Student: The target is a luciferase domain-containing protein from Actinomadura, possibly just one domain of it: MADTAGENGGRLLEQVGSWPDVAVVRADCGLGSALAADGRQVLHLHGGDEAEFRLTRPVLERLGAALAGSGRVRVRPGGEWVAVRLDTDSDMALALSLTSVALKATTGTRAPSPCGALADVPG

The starting minibinder is: SNEPSDVTVRIYFGEDEDEDEDVLEFRIREPLSAVYDFARALGLEIVEEEDDEDAVTVRARKDGIRLVFELRR

Predicted complex (target, then binder):
């Protein structure tokens, strides 16, 4: 095993991309790949070692503090996307759970919000 | 050894059930042990575990978040 974290992003997308009613597409931020449902991107993978999940503001208003408190999920103030490193098997399991949350949370939403790659500039 | 399962997860938000019906419900295809890891990642405490013929049901909670997950046999 020469490569490590870089391969985990691909493994994540292969697994979740096989789920019903989703597709792997190019990330609309222009960097990397995404998982989309009903034309809305819910997961961005810009490299192979970190994934972002669109959980939406209503979900983050309720879960954001708990997720950030874990030390495993990076939550930006005012953002709708969270980031998770894909280092361990436990990280991969968390990523699968967050994919499911993102798919549920974005059902019926209208417009995508900028992911972390586009939202780095302070406002 | 754990095999993948189809686990129903419900996350309830709010201090009391009668004040807030906001719930996020979804299914995951992971071993039950991974769902315990998810609950711990949210900082929740396991408060009830039921294992009967038809299902395993686990309840976890902290600070206005309640999580119930169920694996049907």
């Amino acid at each position: 095993m020469a490569d490590t974290a870089g391969e985990n992003g691909g493994r994540l997308l292969e697994q979740v991309g096989s789920w019903p009613d989703v597709a792997v597409v190019r990330a609309d931020c222009g960097l990397g790949s995404a998982l989309a449902a009903d034309g809305r991107q819910v997961l961005h993978l810009h490299g192979g070692d970190e994934a972002e999940f669109r959980l939406t503001r209503p979900v983050l208003e309720r879960l954001g503090a708990a997720l950030a408190g874990s030390g495993r999920v990076r939550v930006r103030p005012g953002g709708e996307w969270v980031a998770v490193r894909l280092d361990t098997d436990s990280d991969m399991a968390l990523a699968l759970s967050l994919t499911s949350v993102a798919l549920k949370a974005t059902t019926g939403t209208r417009a995508p919000s900028p992911c972390g790659a586009l939202a780095d500039v302070p406002g | 050894s754990n095999e993948p399962s189809d686990v129903t997860v419900r996350i309830y938000f709010g201090e009391d059930e009668d004040e807030d019906e906001d719930v996020l419900e979804f299914r995951i295809r992971e071993p039950l042990s991974a769902v315990y890891d998810f609950a711990r990642a949210l900082g929740l405490e396991i408060v009830e575990e039921e294992d009967d013929e038809d299902a395993v049901t686990v309840r976890a909670r902290k600070d206005g978040i309640r999580l119930v997950f169920e694996l049907r046999r």

Where do they meet?

Tutor: Mostly along target helices bearing Leu63, Leu67, Leu94 and Val101, flanked by Arg62 and Lys104. The binder contributes its first helix and its sheet, including Leu24 and Phe26 on strand 2. All structures and binding effects here are computed, not measured.

Student: What happens when the binder takes Leu24 to Thr, Phe26 to Asn and Arg27 to Ser?

Tutor: The mutant ranks far worse, with no reliable pose. Originally, Leu24 rests against target Lys104, Phe26 covers Ser100 and Val101, and the Arg27 backbone hydrogen-bonds to Ser100. Smaller polar side chains probably sacrifice that nonpolar cover.

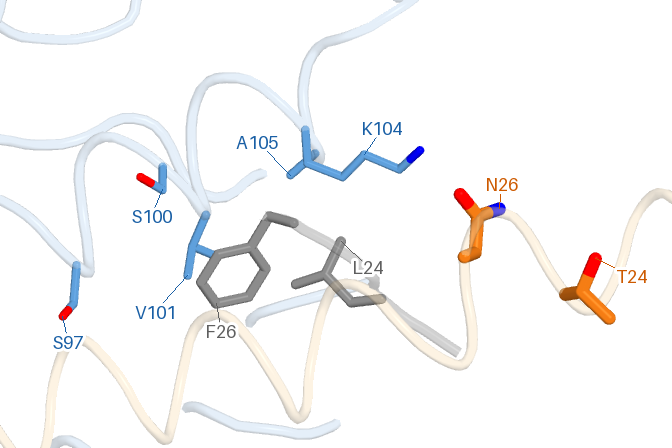
Phe26 to Asn and Leu24 to Thr, overlaid on the earlier pose near Val101 and Lys104, with old side chains gray, new ones orange and target residues blue. Dashes in these pictures mark polar contacts in a single prediction; the text goes by what most predictions agree on, which may be fewer bonds.

Student: And Phe26 to Asn with Ile65 to Trp?

Tutor: Predicted affinity falls sharply, and the placement is again uncertain. Ile65 originally touches target Leu63, where tryptophan may be too bulky, but losing the Phe26 ring could suffice.

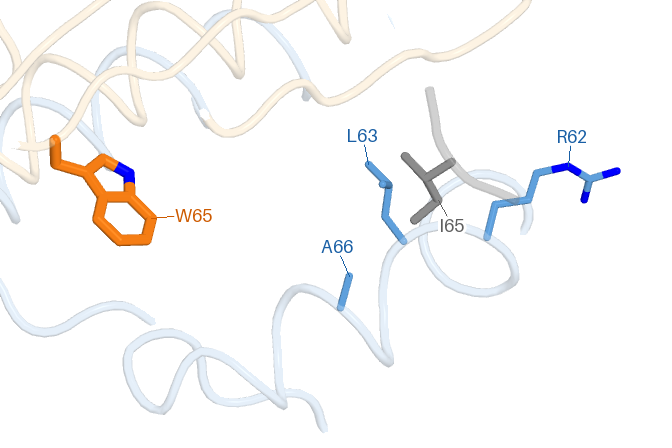
Ile65 to Trp, overlaid on the earlier pose near target Arg62, Leu63 and Ala66.

Student: Glu25 to Met with Leu42 to Phe?

Tutor: It is far inferior to the start by the score, and finds no convincing pose. Glu25 only grazes target Lys104, whereas Leu42 nestles against Leu67, so crowding by the ring is one possibility.

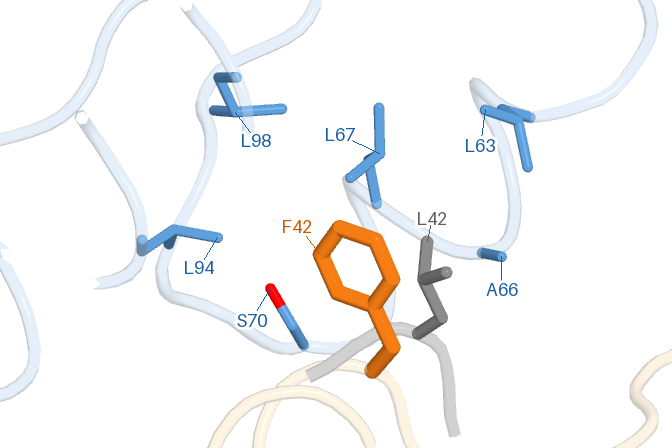
Leu42 to Phe, overlaid on the earlier pose near target Leu63 and Leu67.

Student: How about Leu24 to Phe and Asp37 to Glu?

Tutor: This ranks better and becomes the best design so far. Phe24 reaches target Val59, Val101 and Ala105 as well as Lys104. Where Asp37 just brushes target Ser90, the longer Glu37 hydrogen-bonds to it, forms a salt bridge with Arg72 and lies against Ala93 and Leu94. Binder Phe38 shifts from target Leu94 to Leu98 and Val101. Extra reach may help at both positions.

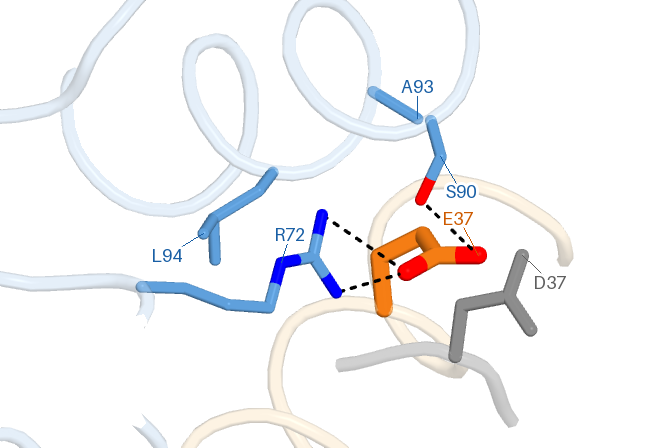
Asp37 to Glu, with target Arg72, Ser90, Ala93 and Leu94.

Student: From there, Arg27 to Tyr and Ala34 to His?

Tutor: The ranking hardly moves, so neither is kept. Their backbone hydrogen bonds to target Ser100 and Ser97 disappear, as does the Glu37 salt bridge. The contacts don't explain why this costs so little.

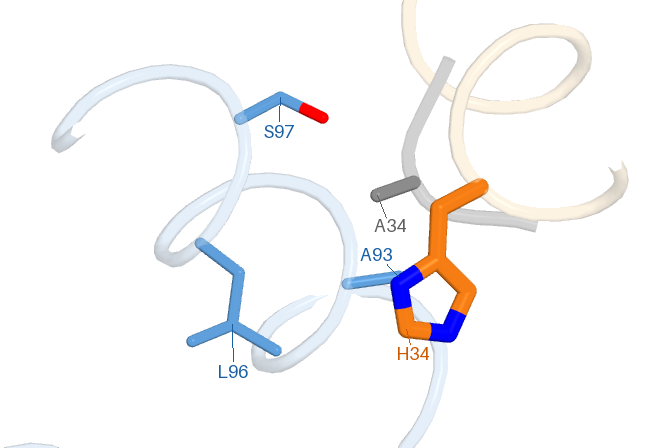
Ala34 to His, with target Ala93, Leu96 and Ser97.

Student: Ile11 to Phe with Glu25 to Ala?

Tutor: The model finds this much less likely to bind. Phe11 meets target Leu63 as isoleucine does, and position 25 still skims Lys104. No lost contact explains it; the ring might strain the binder's own fold.

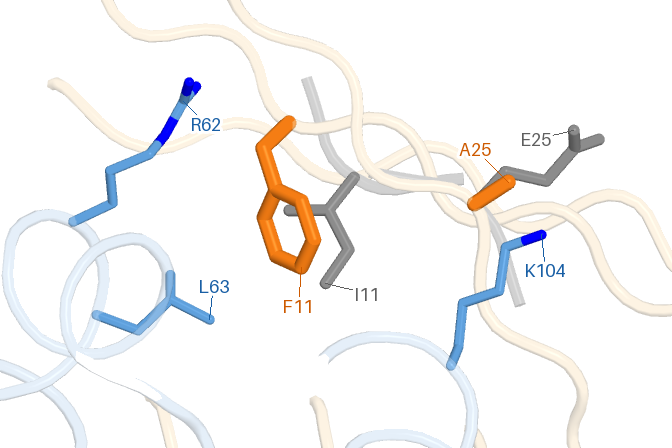
Ile11 to Phe and Glu25 to Ala, with target Arg62, Leu63 and Lys104.

Student: What about Glu25 to Gln and Ile65 to Tyr?

Tutor: That ranks far below the best design so far, although Tyr65 leans more fully on target Leu63 and hydrogen-bonds to the Arg62 backbone. Gln25 remains at the fringe of target Lys104 but lacks the negative charge. Either bulk or charge could be responsible.

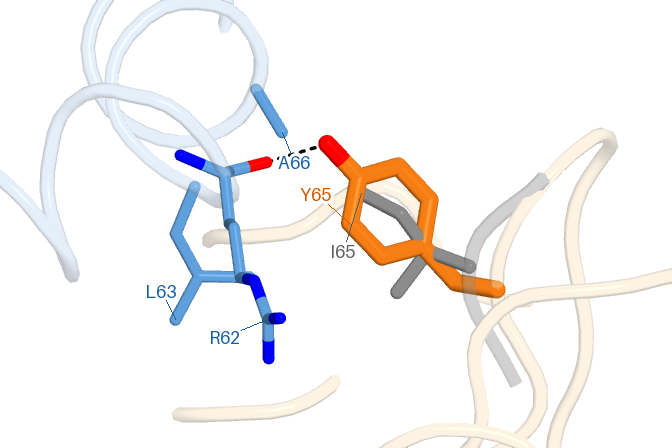
Ile65 to Tyr, with target Arg62, Leu63 and Ala66.

Student: Arg27 to Tyr with Arg40 to Lys?

Tutor: The pair is predicted to be harmless, with no gain, and is dropped. Position 27 loses its hydrogen bond to target Ser100, while Lys40 no longer holds a positive charge close to Arg72. These effects may cancel, or both be minor.

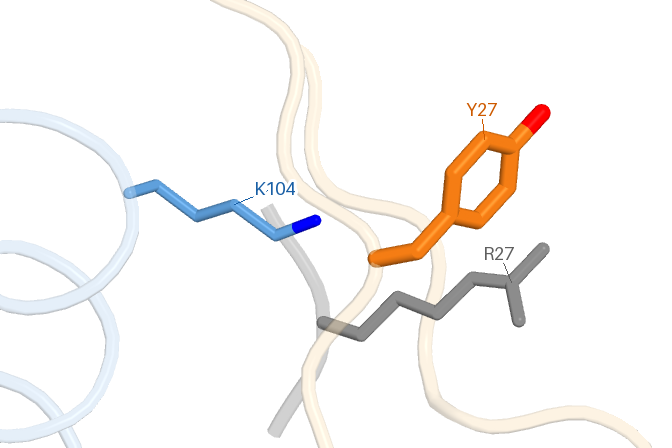
Arg27 to Tyr, with target Lys104.

Student: Glu25 to Lys, Glu30 to Asp and Leu42 to Ile?

Tutor: Predicted affinity drops steeply, leaving no trustworthy pose. Before replacement, Glu30 contacts target Gln15 and Leu96, and Leu42 fits against Leu63 and Leu67. Isoleucine's branching may spoil that fit, and Lys25 might repel target Lys104.

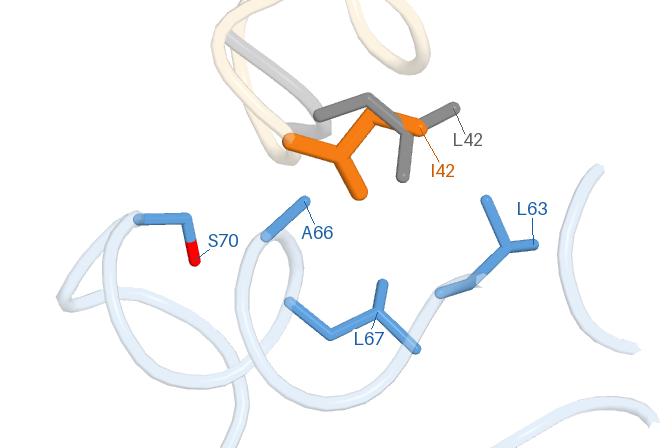
Leu42 to Ile, with target Leu63, Ala66, Leu67 and Ser70.

Student: Arg29 to Tyr, Pro31 to Ser and Val35 to Gly?

Tutor: The mutant is superior by the score, and all three carry forward. Arg29 lies against target Trp19 alone, while Tyr29 also covers Pro20, a natural partner for a ring. Positions 31 and 35 make little or no contact either way, so tyrosine is the likeliest contributor, though it isn't isolated.

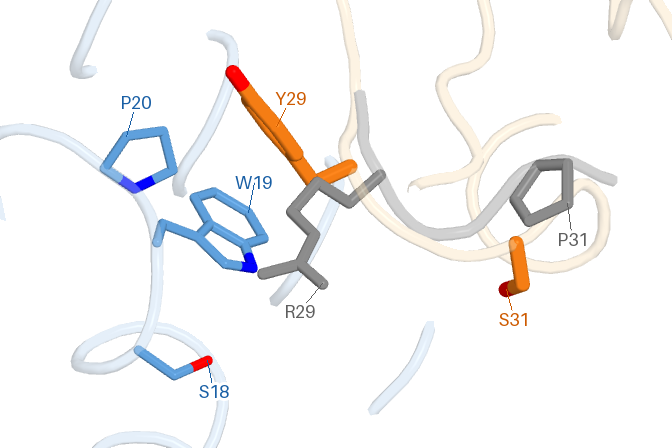
Arg29 to Tyr and Pro31 to Ser, with target Trp19 and Pro20.

Student: Then Glu30 to Ile and Gly35 to Phe?

Tutor: It ranks worse. Ile30 retains target Leu96 and adds Ser97, but gives up Trp19 and a hydrogen bond to Gln15. Phe35 gains no contact, and the Glu25 backbone loses a hydrogen bond to target Lys104. Position 30 seems to suit a polar tip.

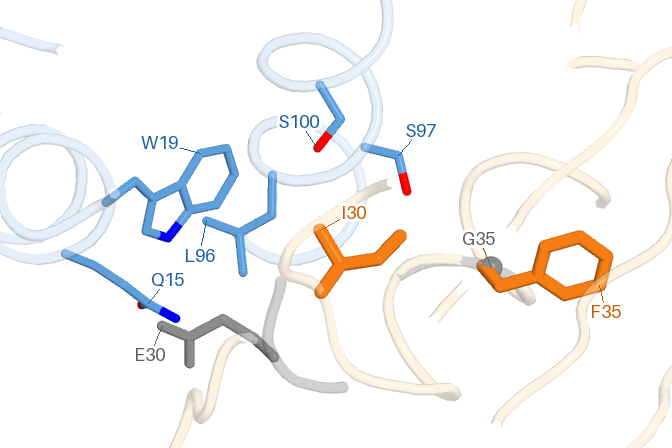
Glu30 to Ile and Gly35 to Phe, with target Gln15, Trp19, Leu96 and Ser97.

Student: Glu37 to Lys with Phe38 to Leu?

Tutor: Together they are predicted to be harmful. Lys37 preserves the packing but loses the salt bridge to target Arg72 and the hydrogen bond to Ser90. The smaller Leu38 keeps target Ser97 but misses Leu98 and Val101. Either loss could matter.

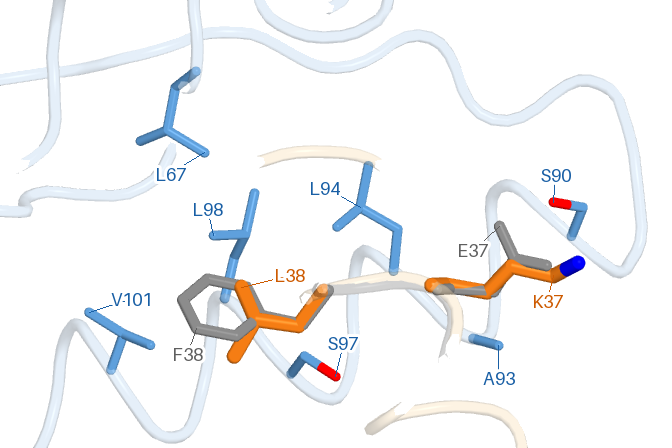
Glu37 to Lys and Phe38 to Leu, with target Ser90, Leu94, Leu98 and Val101.

Student: Glu37 to His and Leu42 to Lys?

Tutor: Binding becomes far less likely, by the model, and no pose is dependable. Histidine removes the charge facing target Arg72, while lysine brings one to the nonpolar patch of Leu63, Ala66 and Leu67, where burying it is probably costly.

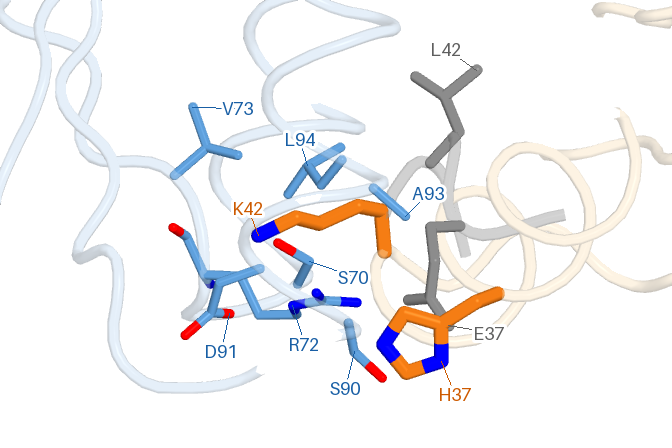
Leu42 to Lys and Glu37 to His, overlaid on the earlier pose near target Ser70, Arg72 and Leu94.

Student: Ser5 to Gly with Lys62 to Arg?

Tutor: Predicted affinity rises, making this the best design so far. Position 5 stays clear of the target, the binder's new Arg62 only just reaches target Ala66, and binder Ala34 loses its hydrogen bond to Ser97. The contacts leave the gain unexplained.

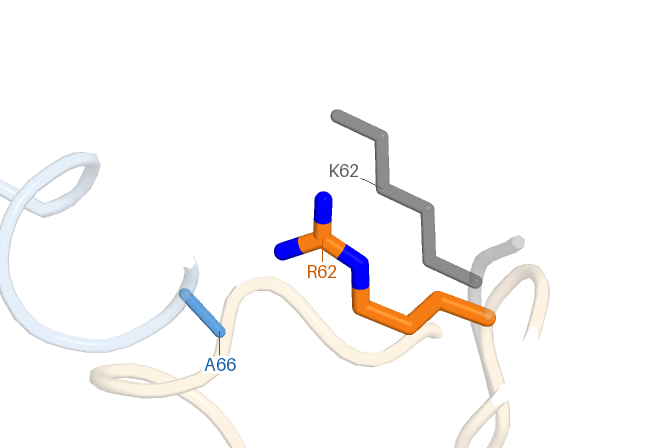
Binder Lys62 to Arg, with target Ala66.

Student: Glu3 to Leu, Glu30 to Asp and Glu50 to Arg?

Tutor: It ranks about level and isn't adopted. Positions 3 and 50 make no lasting target contact. Asp30 packs less than Glu30 but preserves what is now a hydrogen bond to target Trp19, which may be enough.

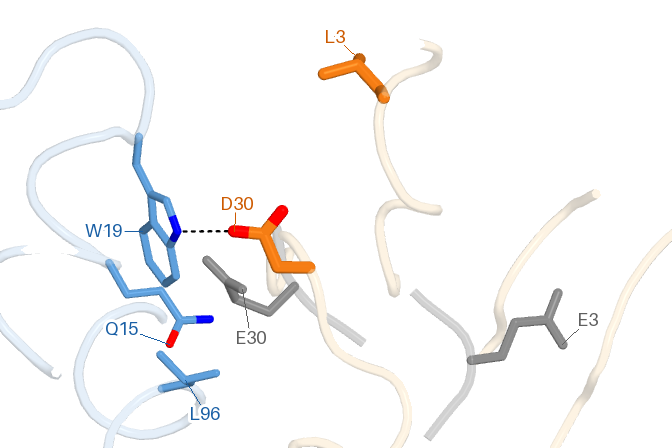
Glu30 to Asp and Glu3 to Leu, with target Gln15, Trp19 and Leu96.

Student: Phe24 to Leu with Glu30 to Ile?

Tutor: This is far inferior by the score. Leu24 abandons target Val59, Val101, Lys104 and Ala105, merely grazing Leu63. Ile30 loses target Trp19, and binder Tyr29 parts from Trp19 and Pro20. Ile30 costs less in its other pairing, which suggests, without proving, that the Phe24 ring matters.

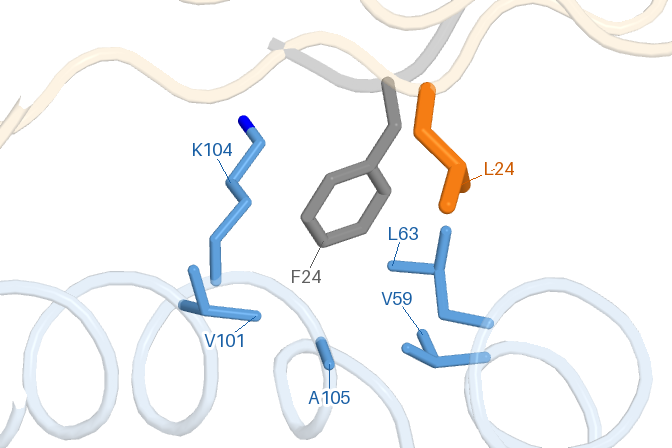
Phe24 to Leu, with target Val59, Leu63, Val101, Lys104 and Ala105.

Student: Which design is best overall?

Tutor: The one carrying Gly5, Phe24, Tyr29, Ser31, Gly35, Glu37 and Arg62. It ranks far above the start, with a confidently predicted interface: SNEPGDVTVRIYFGEDEDEDEDVFEFRIYESLSAGYEFARALGLEIVEEEDDEDAVTVRARRDGIRLVFELRR

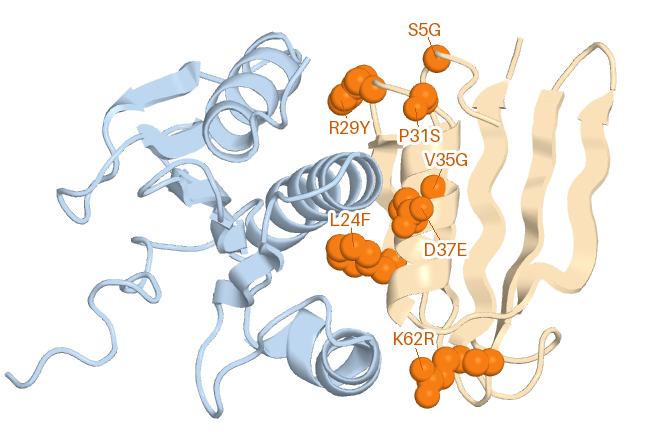
The final complex, target pale blue and binder pale orange, with side chains that differ from the start as orange spheres.

Student: So what does this target want?

Tutor: The predictions favor aromatic rings at binder positions 24, 26 and 38 around target Val101, and tyrosine at 29 over Trp19 and Pro20. They favor leucine at 42 against target Leu63 and Leu67, glutamate at 37 toward Arg72 and Ser90, and an acidic side chain at 30 near Trp19. Binder Phe13 and Asp22 engage target Arg62 but are never varied. Since replacements come in groups, the cautions are tentative: avoid shrinking those rings, putting rings at 11 or 65, or replacing Glu25, Glu37 or Leu42.